Designing a minibinder against a DUF3060 domain-containing protein

How does a small protein grip a row of strands where oily side chains lie among polar ones? This site on a DUF3060 domain-containing protein mixes leucines with asparagines and threonines, and its bordering loops carry lysine and arginine. A binder has to cover the nonpolar patches while giving the polar groups suitable partners. All structures and effects on binding here are computational predictions, not measurements.

Target sequence: MHAARTIASLFALSSIAALSGCGADGPAAQALSAVSSTVTDPASGADCDGKDVRLTRDDSEWILHGNCGTVTITASRGAMNLDNARSIRVEGSNFTVLNKQLGQLSVSGHDNTLNLTNVDSVDIQGNKNLVLAREVKQVRFSGNDNTVNPSSKPTLDDRGSGNKVM

Starting binder, 89 residues: MKIYLRFFPKDPEKHMPKMRIVEEDLSDLSEEEKKEKVEEIVKEALEELKEEGKLELYDEVNAQVLDMKLIAHVPDPGDVDKVEFDFVD

Co-folded model of the target and the binder:
């Protein structure tokens, strides 16, 4: 019975091979998801669910649907309408954003206008930006001459000049 | 100068906020006259939404010009004549 007993133990280790498949799916799948697709300048009307987005073309307008990851806007003199995003980064200038739900907003450009509903945190490093919202939890300024106009009372960290939370 | 109007929906899960920018010269107006003019502008914008059949979508307007902020509370059901205004620093 010695060979049969050893083979039975190896069959139990074959069940461990199924567990290895499970382990390989876990961390590897999460890593692949974290590095998954980034779409640059999608067609207007695109669905951004589960995607990061880069908007680079100046003088352009986008309508995006769904729940985006990080939306990075290097474009200037444009506009974006979006449902929801984890994060929006505005690096361009003279850009207008309309959005429903947002986790984090970062604005390093100038003369941008953001028309939001709910946003957890707003961090403005640029100048002459305007953020309109209903609910804002946190505001940080490191740039100058920016305005955040919420209907709520956010916490404020103001390291710049000429900034205002109304 | 620019007056920024932000219309907040009753149901933000279903409807987008709306933004409108109105250009108006307020430079010769007293503080009280500025407040009255901004109220008038908000009411005109709400009447336009009513004519489009969209007044019922919104319950709040945030109007900003320079350092002045006004919050308009739209009743349910919508009625422009019953809008209440709060000026906020």
């Amino acid at each position: 019975m010695h060979a049969a007993r050893t083979i039975a133990s190896l069959f139990a280790l074959s069940s461990i091979a199924a567990l290895s498949g499970c382990g390989a799916d876990g961390p590897a799948a999460q890593a692949l998801s974290a590095v998954s697709s980034t779409v640059t300048d999608p067609a207007s009307g695109a669905d951004c669910d589960g995607k990061d987005v880069r908007l680079t073309r100046d003088d352009s307008e986008w309508i995006l649907h769904g729940n985006c990851g990080t939306v990075t806007i290097t474009a200037s003199r444009g506009a974006m309408n979006l449902d929801n995003a984890r994060s929006i980064r505005v690096e361009g200038s003279n850009f207008t954003v309309l959005n429903k739900q947002l986790g984090q907003l970062s604005v390093s450009g100038h003369d941008n206008t953001l028309n939001l509903t709910n946003v957890d945190s707003v961090d403005i490093q640029g100048n002459k930006n305007l953020v309109l919202a209903r609910e804002v939890k946190q505001v940080r300024f490191s740039g100058n001459d920016n305005t955040v106009n919420p209907s709520s009372k956010p916490t404020l960290d103001d390291r710049g000049s000429g900034n205002k939370v109304m | 100068m620019k007056i920024y109007l932000r219309f907040f929906p009753k149901d933000p899960e279903k409807h987008m906020p709306k933004m409108r920018i109105v250009e108006e010269d307020l430079s010769d107006l007293s503080e009280e006259e500025k407040k009255e003019k901004v109220e008038e502008i908000v009411k005109e914008a709400l009447e336009e939404l009513k004519e489009e059949g969209k007044l019922e979508l919104y319950d709040e307007v945030n109007a900003q010009v320079l350092d002045m902020k006004l919050i308009a509370h739209v009743p349910d059901p919508g009625d422009v004549d019953k809008v209440e205004f709060d000026f906020v620093d």

Each round alters the reference, meaning the best design so far, and is compared with it. Changes are always in the binder.

Round 1. Binder L5, in strand 1, has no steady contact with the target. Does L5I improve or worsen binding?

Prediction: It improves it, and L5I joins the reference. Isoleucine makes no steady contact either. Its branched side chain suits strands and may steady this one, but the contacts do not explain the gain.

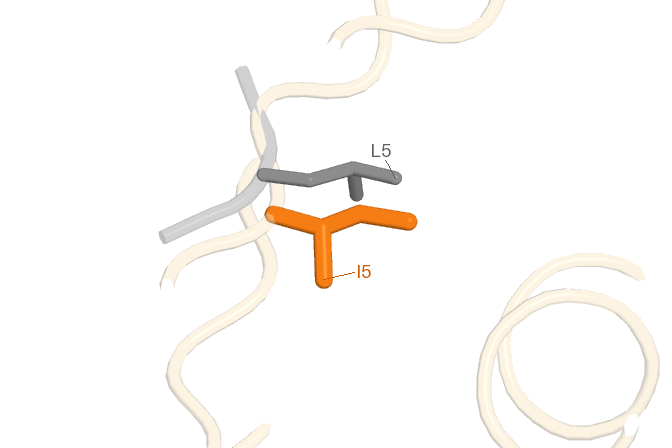
L5I, with no target residue close enough to draw; close-ups show the old side chain in gray, the new in orange and target residues in blue. In every panel, a dashed line is a polar contact in that particular model; the text goes by what most predictions agree on, which may be fewer bonds.

Round 2. Binder M68, in strand 4, just grazes target M166. Is M68F good or bad for binding?

Prediction: Very bad. No reliable complex emerges. A rigid ring may not fit where flexible methionine does, though so light a contact offers little explanation.

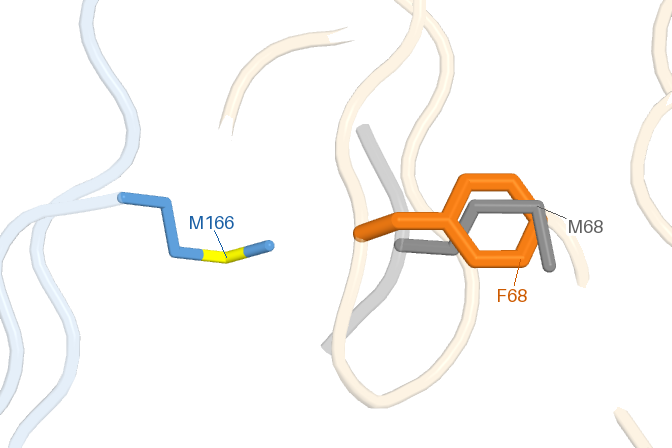
M68F laid onto the earlier pose, beside target M166.

Round 3. Binder R6, in strand 1, lies against target N115 and L132, and hydrogen-bonds to N115 and the backbone of L116 and L132. Is complex formation favoured or disfavoured by R6N?

Prediction: Favoured, and R6N is kept. Asparagine rests against target N115 without those hydrogen bonds, while binder P12 reaches target T117. A shorter, uncharged side chain may let the surfaces settle together more easily.

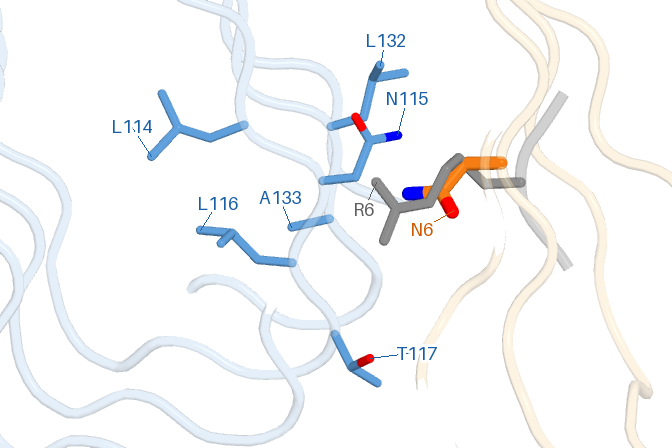
R6N with target L114, N115, L116, T117, L132 and A133.

Round 4. Binder L66, in a loop, brushes target M166. Is L66P tolerated without loss of affinity?

Prediction: No, the modelled affinity falls. The proline backbone hydrogen-bonds to target K164 and binder P17 meets target N115, but binder D67 loses its salt bridge to K164. Proline may constrain the loop in a way that misplaces the neighbouring acid.

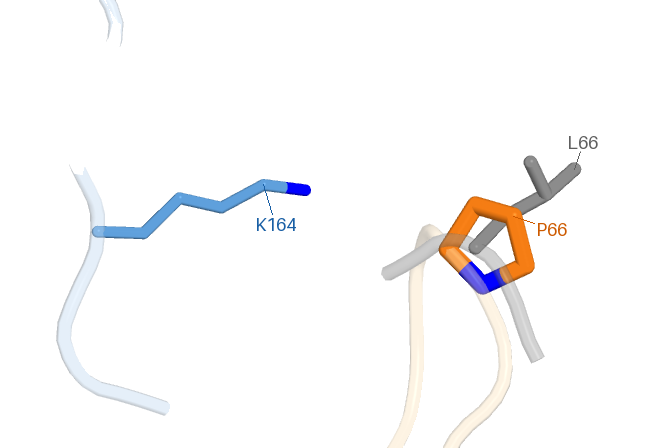
L66P beside target K164.

Round 5. Binder H15, in a loop, makes only glancing contact with target K100. How does H15D compare with the reference?

Prediction: It probably outperforms the reference, and is carried forward. The contact remains marginal, with no salt bridge. A negative charge near the lysine could still help through longer-range attraction.

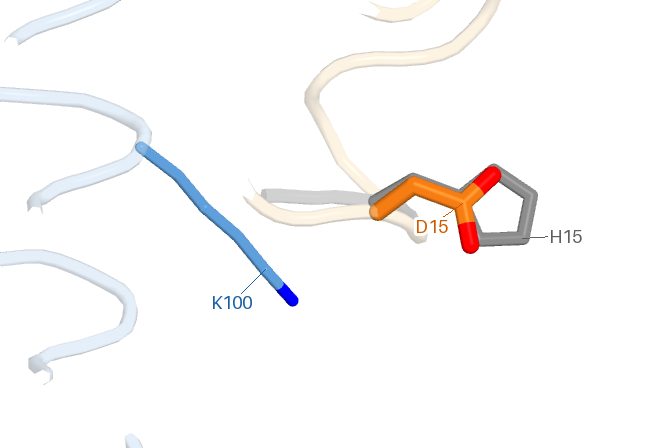
H15D beside target K100.

Round 6. Binder N62, in strand 3, hydrogen-bonds to target N149. Does N62F show enhanced affinity over the reference?

Prediction: No, the expected affinity is greatly diminished, and the binder finds no dependable placement. Phenylalanine cannot supply the side-chain hydrogen bond and is probably too bulky for this polar spot.

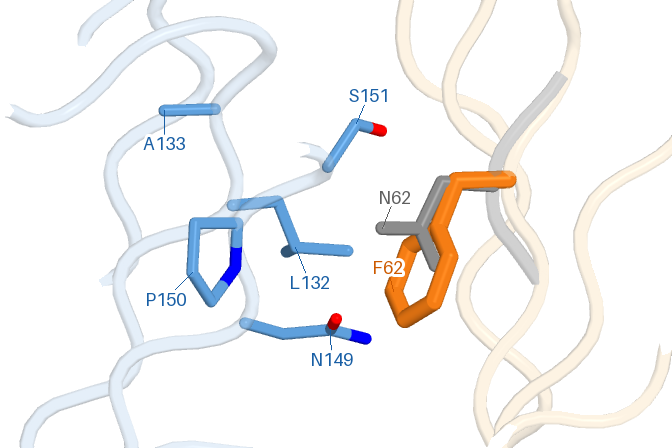
N62F laid onto the earlier pose, with target L132, A133, N149, P150 and S151.

Round 7. Binder I71, in strand 4, lightly touches target S151. Does I71S improve or worsen binding?

Prediction: It worsens it. Serine has no steady target contact, and binder N62 switches its hydrogen bond from target N149 to S151. Isoleucine may help hold the neighbouring strand in position.

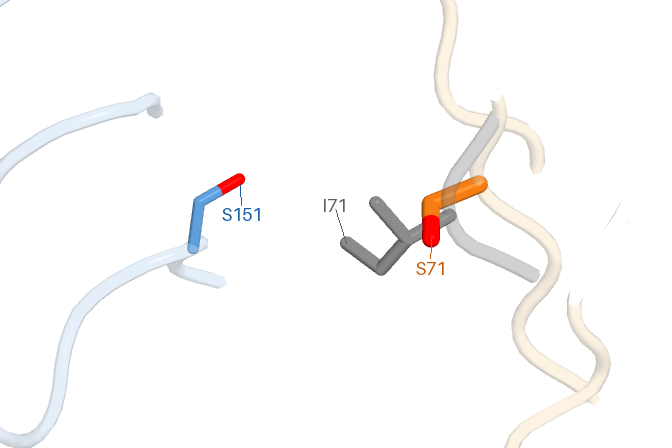
I71S beside target S151.

Round 8. Binder M19, in strand 2, rests against target T113 and N115. Is M19L good or bad for binding?

Prediction: Very bad in this reference. The binder shifts, leaving leucine only skimming target N81 and L98. Binder F8 loses target T117, and binder K69 loses its packing against target M166. Branched leucine may fit these particular surroundings less readily than methionine.

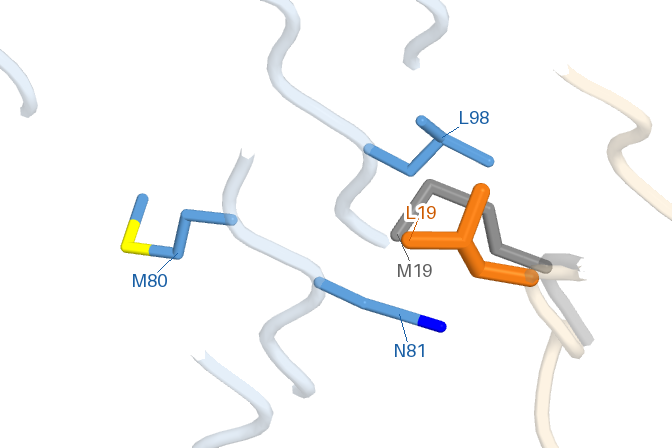
M19L with the old binder laid onto the new pose, near target M80, N81 and L98.

Round 9. Binder P9, in strand 1, forms a backbone hydrogen bond with target R134. Is complex formation favoured or disfavoured by P9R?

Prediction: Strongly disfavoured, with no trustworthy binding arrangement. The change removes proline's backbone constraint and brings a positive charge near target R134. Either could be responsible.

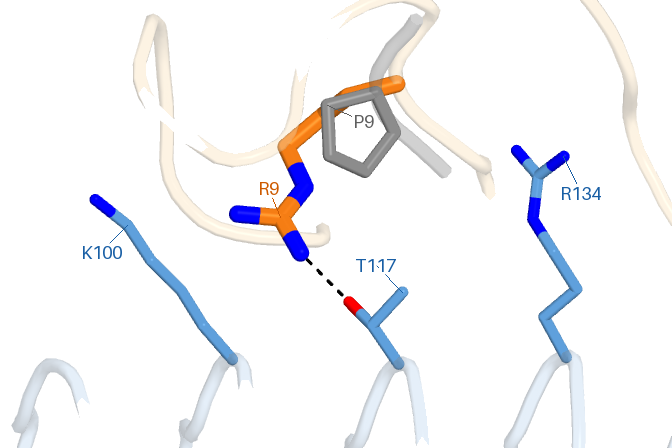
P9R with target K100, T117 and R134.

Round 10. Binder Y4, in strand 1, covers target L130 and L132. Is Y4K tolerated without loss of affinity?

Prediction: No, the computed affinity drops sharply. Lysine reaches target L130 but not L132, and binder M19 loses target N115. A narrow chain with a charged tip is probably a poor substitute for a broad ring over these leucines.

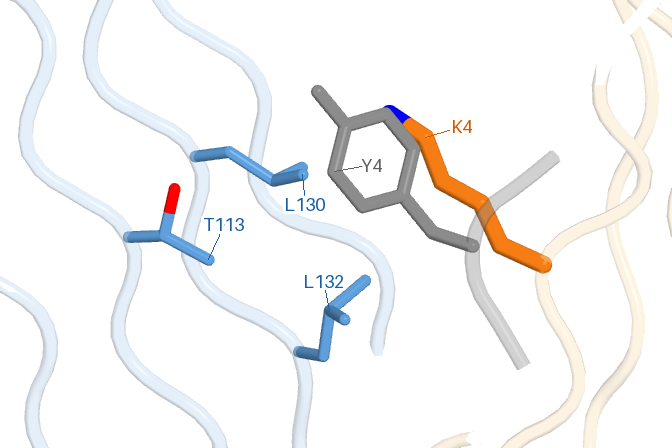
Y4K with target T113, L130 and L132.

Round 11. Binder Q64, in strand 3, hydrogen-bonds to target N149 and lies against both it and M166. How does Q64Y compare with the reference?

Prediction: It probably underperforms by a wide margin, and no convincing complex forms. As at binder position 62, an aromatic ring seems too large to replace an amide facing target N149.

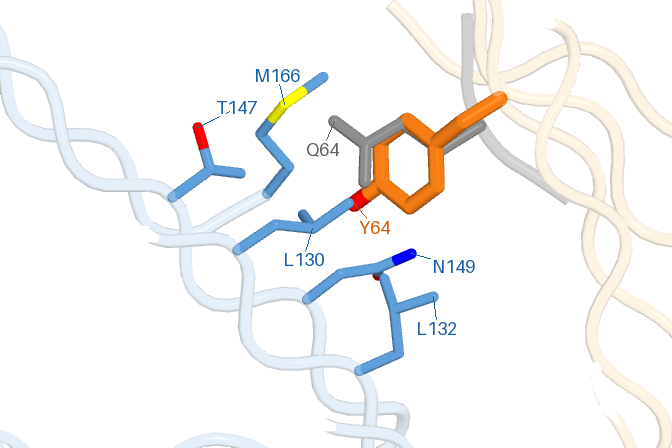
Q64Y with target L130, L132, T147, N149 and M166.

Round 12. Binder N6 sits against target N115 and L132, while binder M19, in the next strand, meets target T113 and N115. Does N6A/M19L show enhanced affinity over the reference?

Prediction: Yes, the modelled affinity is enhanced, and both changes are kept. Alanine only grazes target N115 and L132. L19 nestles against N115 and makes a backbone hydrogen bond to it, and binder F8 gains a backbone hydrogen bond to target R134.

M19L alone does badly in this same reference, so its effect depends on position 6. Alanine may free the room leucine needs around target N115. N6A is not tested alone, so the gain belongs to the pair.

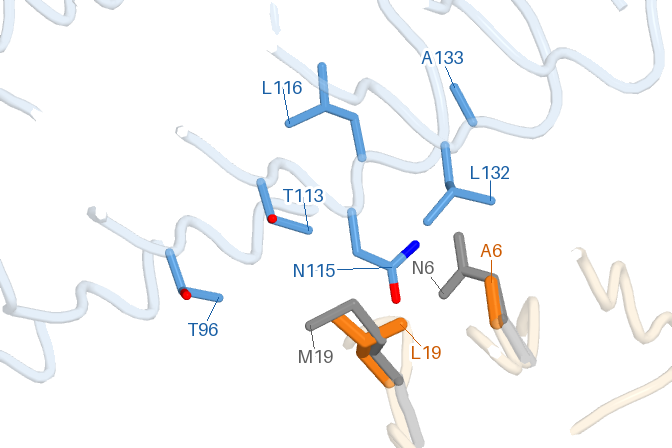
N6A/M19L with target T96, T113, N115, L116, L132 and A133.

Round 13. Binder F8, in strand 1, contacts target T117, A133 and R134, with a backbone hydrogen bond to R134. Binder M16, in a loop, lies among target N81, L82, L98, N99 and K100. Does F8K/M16E improve or worsen binding?

Prediction: It worsens it greatly, and the binder adopts a different pose. K8 makes only faint contact with target L116, A133 and R134, while E16 ends up near the like charge of target D83. Lost nonpolar packing and charge repulsion are both plausible causes, and neither change can be blamed alone.

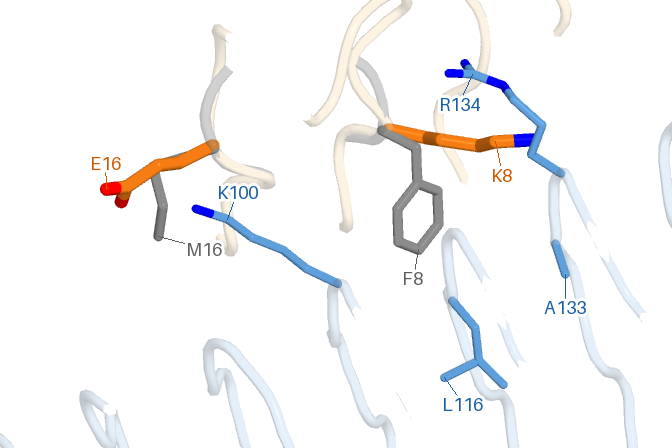
F8K/M16E with the old binder laid onto the new pose, near target K100, L116, A133 and R134.

Round 14. Binder E60, in strand 3, hydrogen-bonds to target S151. Is E60Q good or bad for binding?

Prediction: Very bad. Glutamine keeps that bond, yet binder Y4 loses contact with target T113 and binder N62 loses its hydrogen bond to target N149. Since the shape hardly alters, charge is the likely cause. E60 forms a salt bridge with target R134 in the starting design, although that bridge is not evident in this reference.

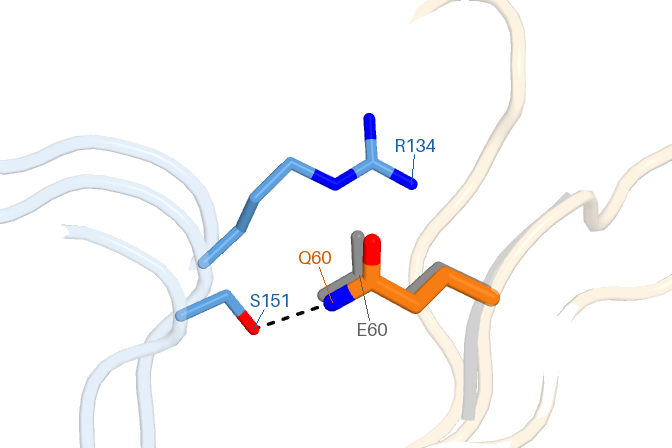
E60Q with the old binder laid onto the new pose, beside target R134 and S151.

Round 15. Binder E13, in a loop, brushes target K100 and Q101, and binder E60 hydrogen-bonds to target S151. Is complex formation favoured or disfavoured by E13Q/E60T?

Prediction: Disfavoured. Q13 still grazes target K100, T60 has no steady contact, and binder M16 loses target N99. Removing acids near basic target loops may weaken attraction. The two effects cannot be separated, and the contacts do not explain why this pair costs less than E60Q.

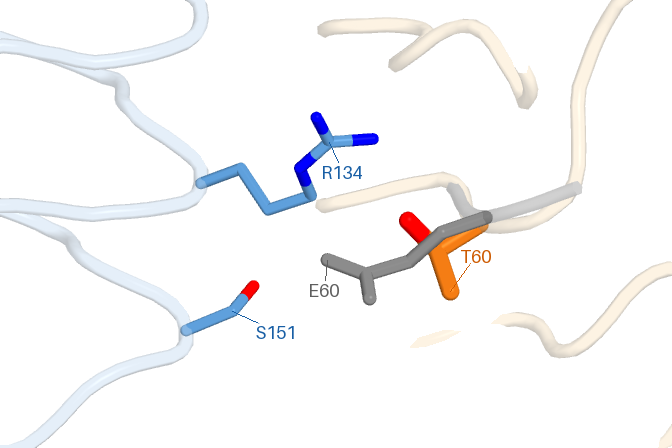
E60T, one change of the pair, beside target R134 and S151.

Round 16. Binder P12, in a loop, rests against target T117. Is P12Q tolerated without loss of affinity?

Prediction: Yes, with the expected affinity about unchanged, so the reference stays. Glutamine keeps the T117 contact, and also touches and hydrogen-bonds to target R134. Binder E13 gains a backbone hydrogen bond to target K100. These bonds may merely offset the loss of proline's rigidity or of bonds to water.

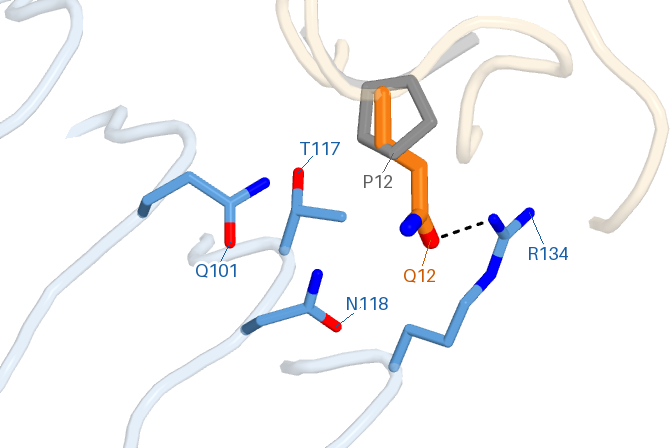
P12Q with the old binder laid onto the new pose, near target Q101, T117, N118 and R134.

Round 17. Binder P12 is still in place against target T117. How does P12E compare with the reference?

Prediction: It probably outperforms the reference, and is kept. Glutamate retains the T117 contact, hydrogen-bonds to target N118 and forms a salt bridge with target R134. The backbone hydrogen bond to target K100 passes from binder K14 to E13. Similarly shaped glutamine brings no gain, so the negative charge is the likely advantage.

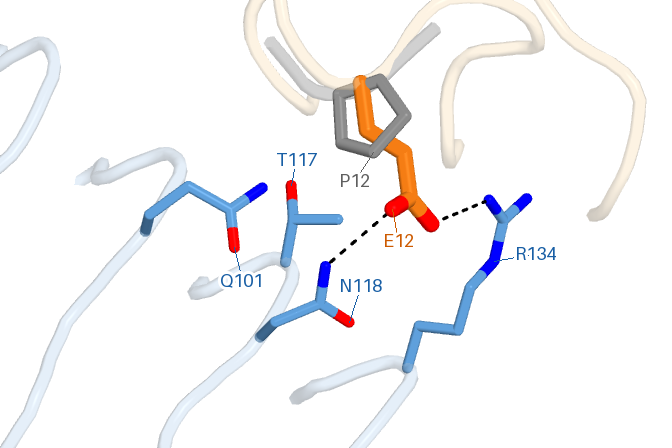
P12E with target Q101, T117, N118 and R134.

Round 18. Binder Y4 spans target L130 and L132. Does Y4N show enhanced affinity over the reference?

Prediction: No, the computed affinity is much diminished. Asparagine, like lysine, keeps target L130 but misses L132. Elsewhere, binder P17 trades target N115 for K100, binder M16 loses target N99, and binder Q64 gains target L130 but loses its hydrogen bond to N149. Both replacements suggest that tyrosine's broad ring helps seat the whole interface.

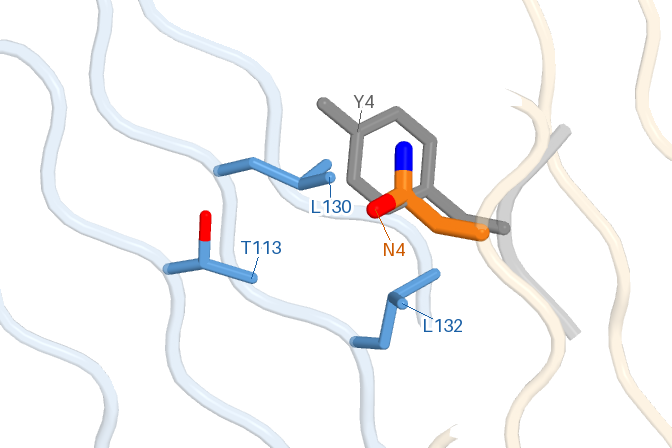
Y4N with target T113, L130 and L132.

The best design overall is the one from round 17, which differs from the start by L5I/R6A/P12E/H15D/M19L. It is predicted to bind far better than the starting design, and its interface is modelled with confidence.

Final binder: MKIYIAFFPKDEEKDMPKLRIVEEDLSDLSEEEKKEKVEEIVKEALEELKEEGKLELYDEVNAQVLDMKLIAHVPDPGDVDKVEFDFVD

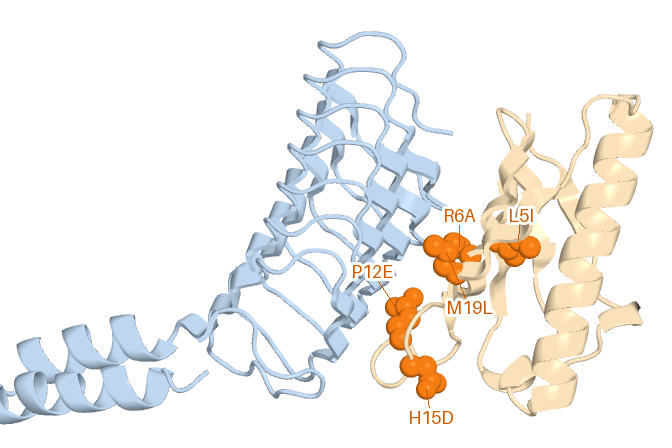
The final complex, with the target in pale blue, the binder in pale orange and side chains that differ from the start as orange spheres.

What does this target want from a binder? The predictions favour an aromatic ring at binder position 4, over target L130 and L132. They also favour keeping nonpolar F8 near target A133 and R134, and M16 near target L82 and L98, although those two are only tested together. Around target N115, they favour a small residue at binder position 6, with leucine at 19 helping only in the company of alanine at 6.

Toward the basic loops, the predictions favour acids: binder E12, D59 and E60 around target R134, D15 near target K100, and D67 opposite target K164. Target N149 is best met by the amides of binder N62 and Q64, with K69 also bonding to it. Binder I5, P9, L66, M68 and I71 are worth retaining, probably for shape and support. The predictions argue against aromatic rings at binder positions 62, 64 and 68, new positive charge beside target R134, loss of the acid at 60, and charged or small polar replacements for the residues that cover the target's leucines.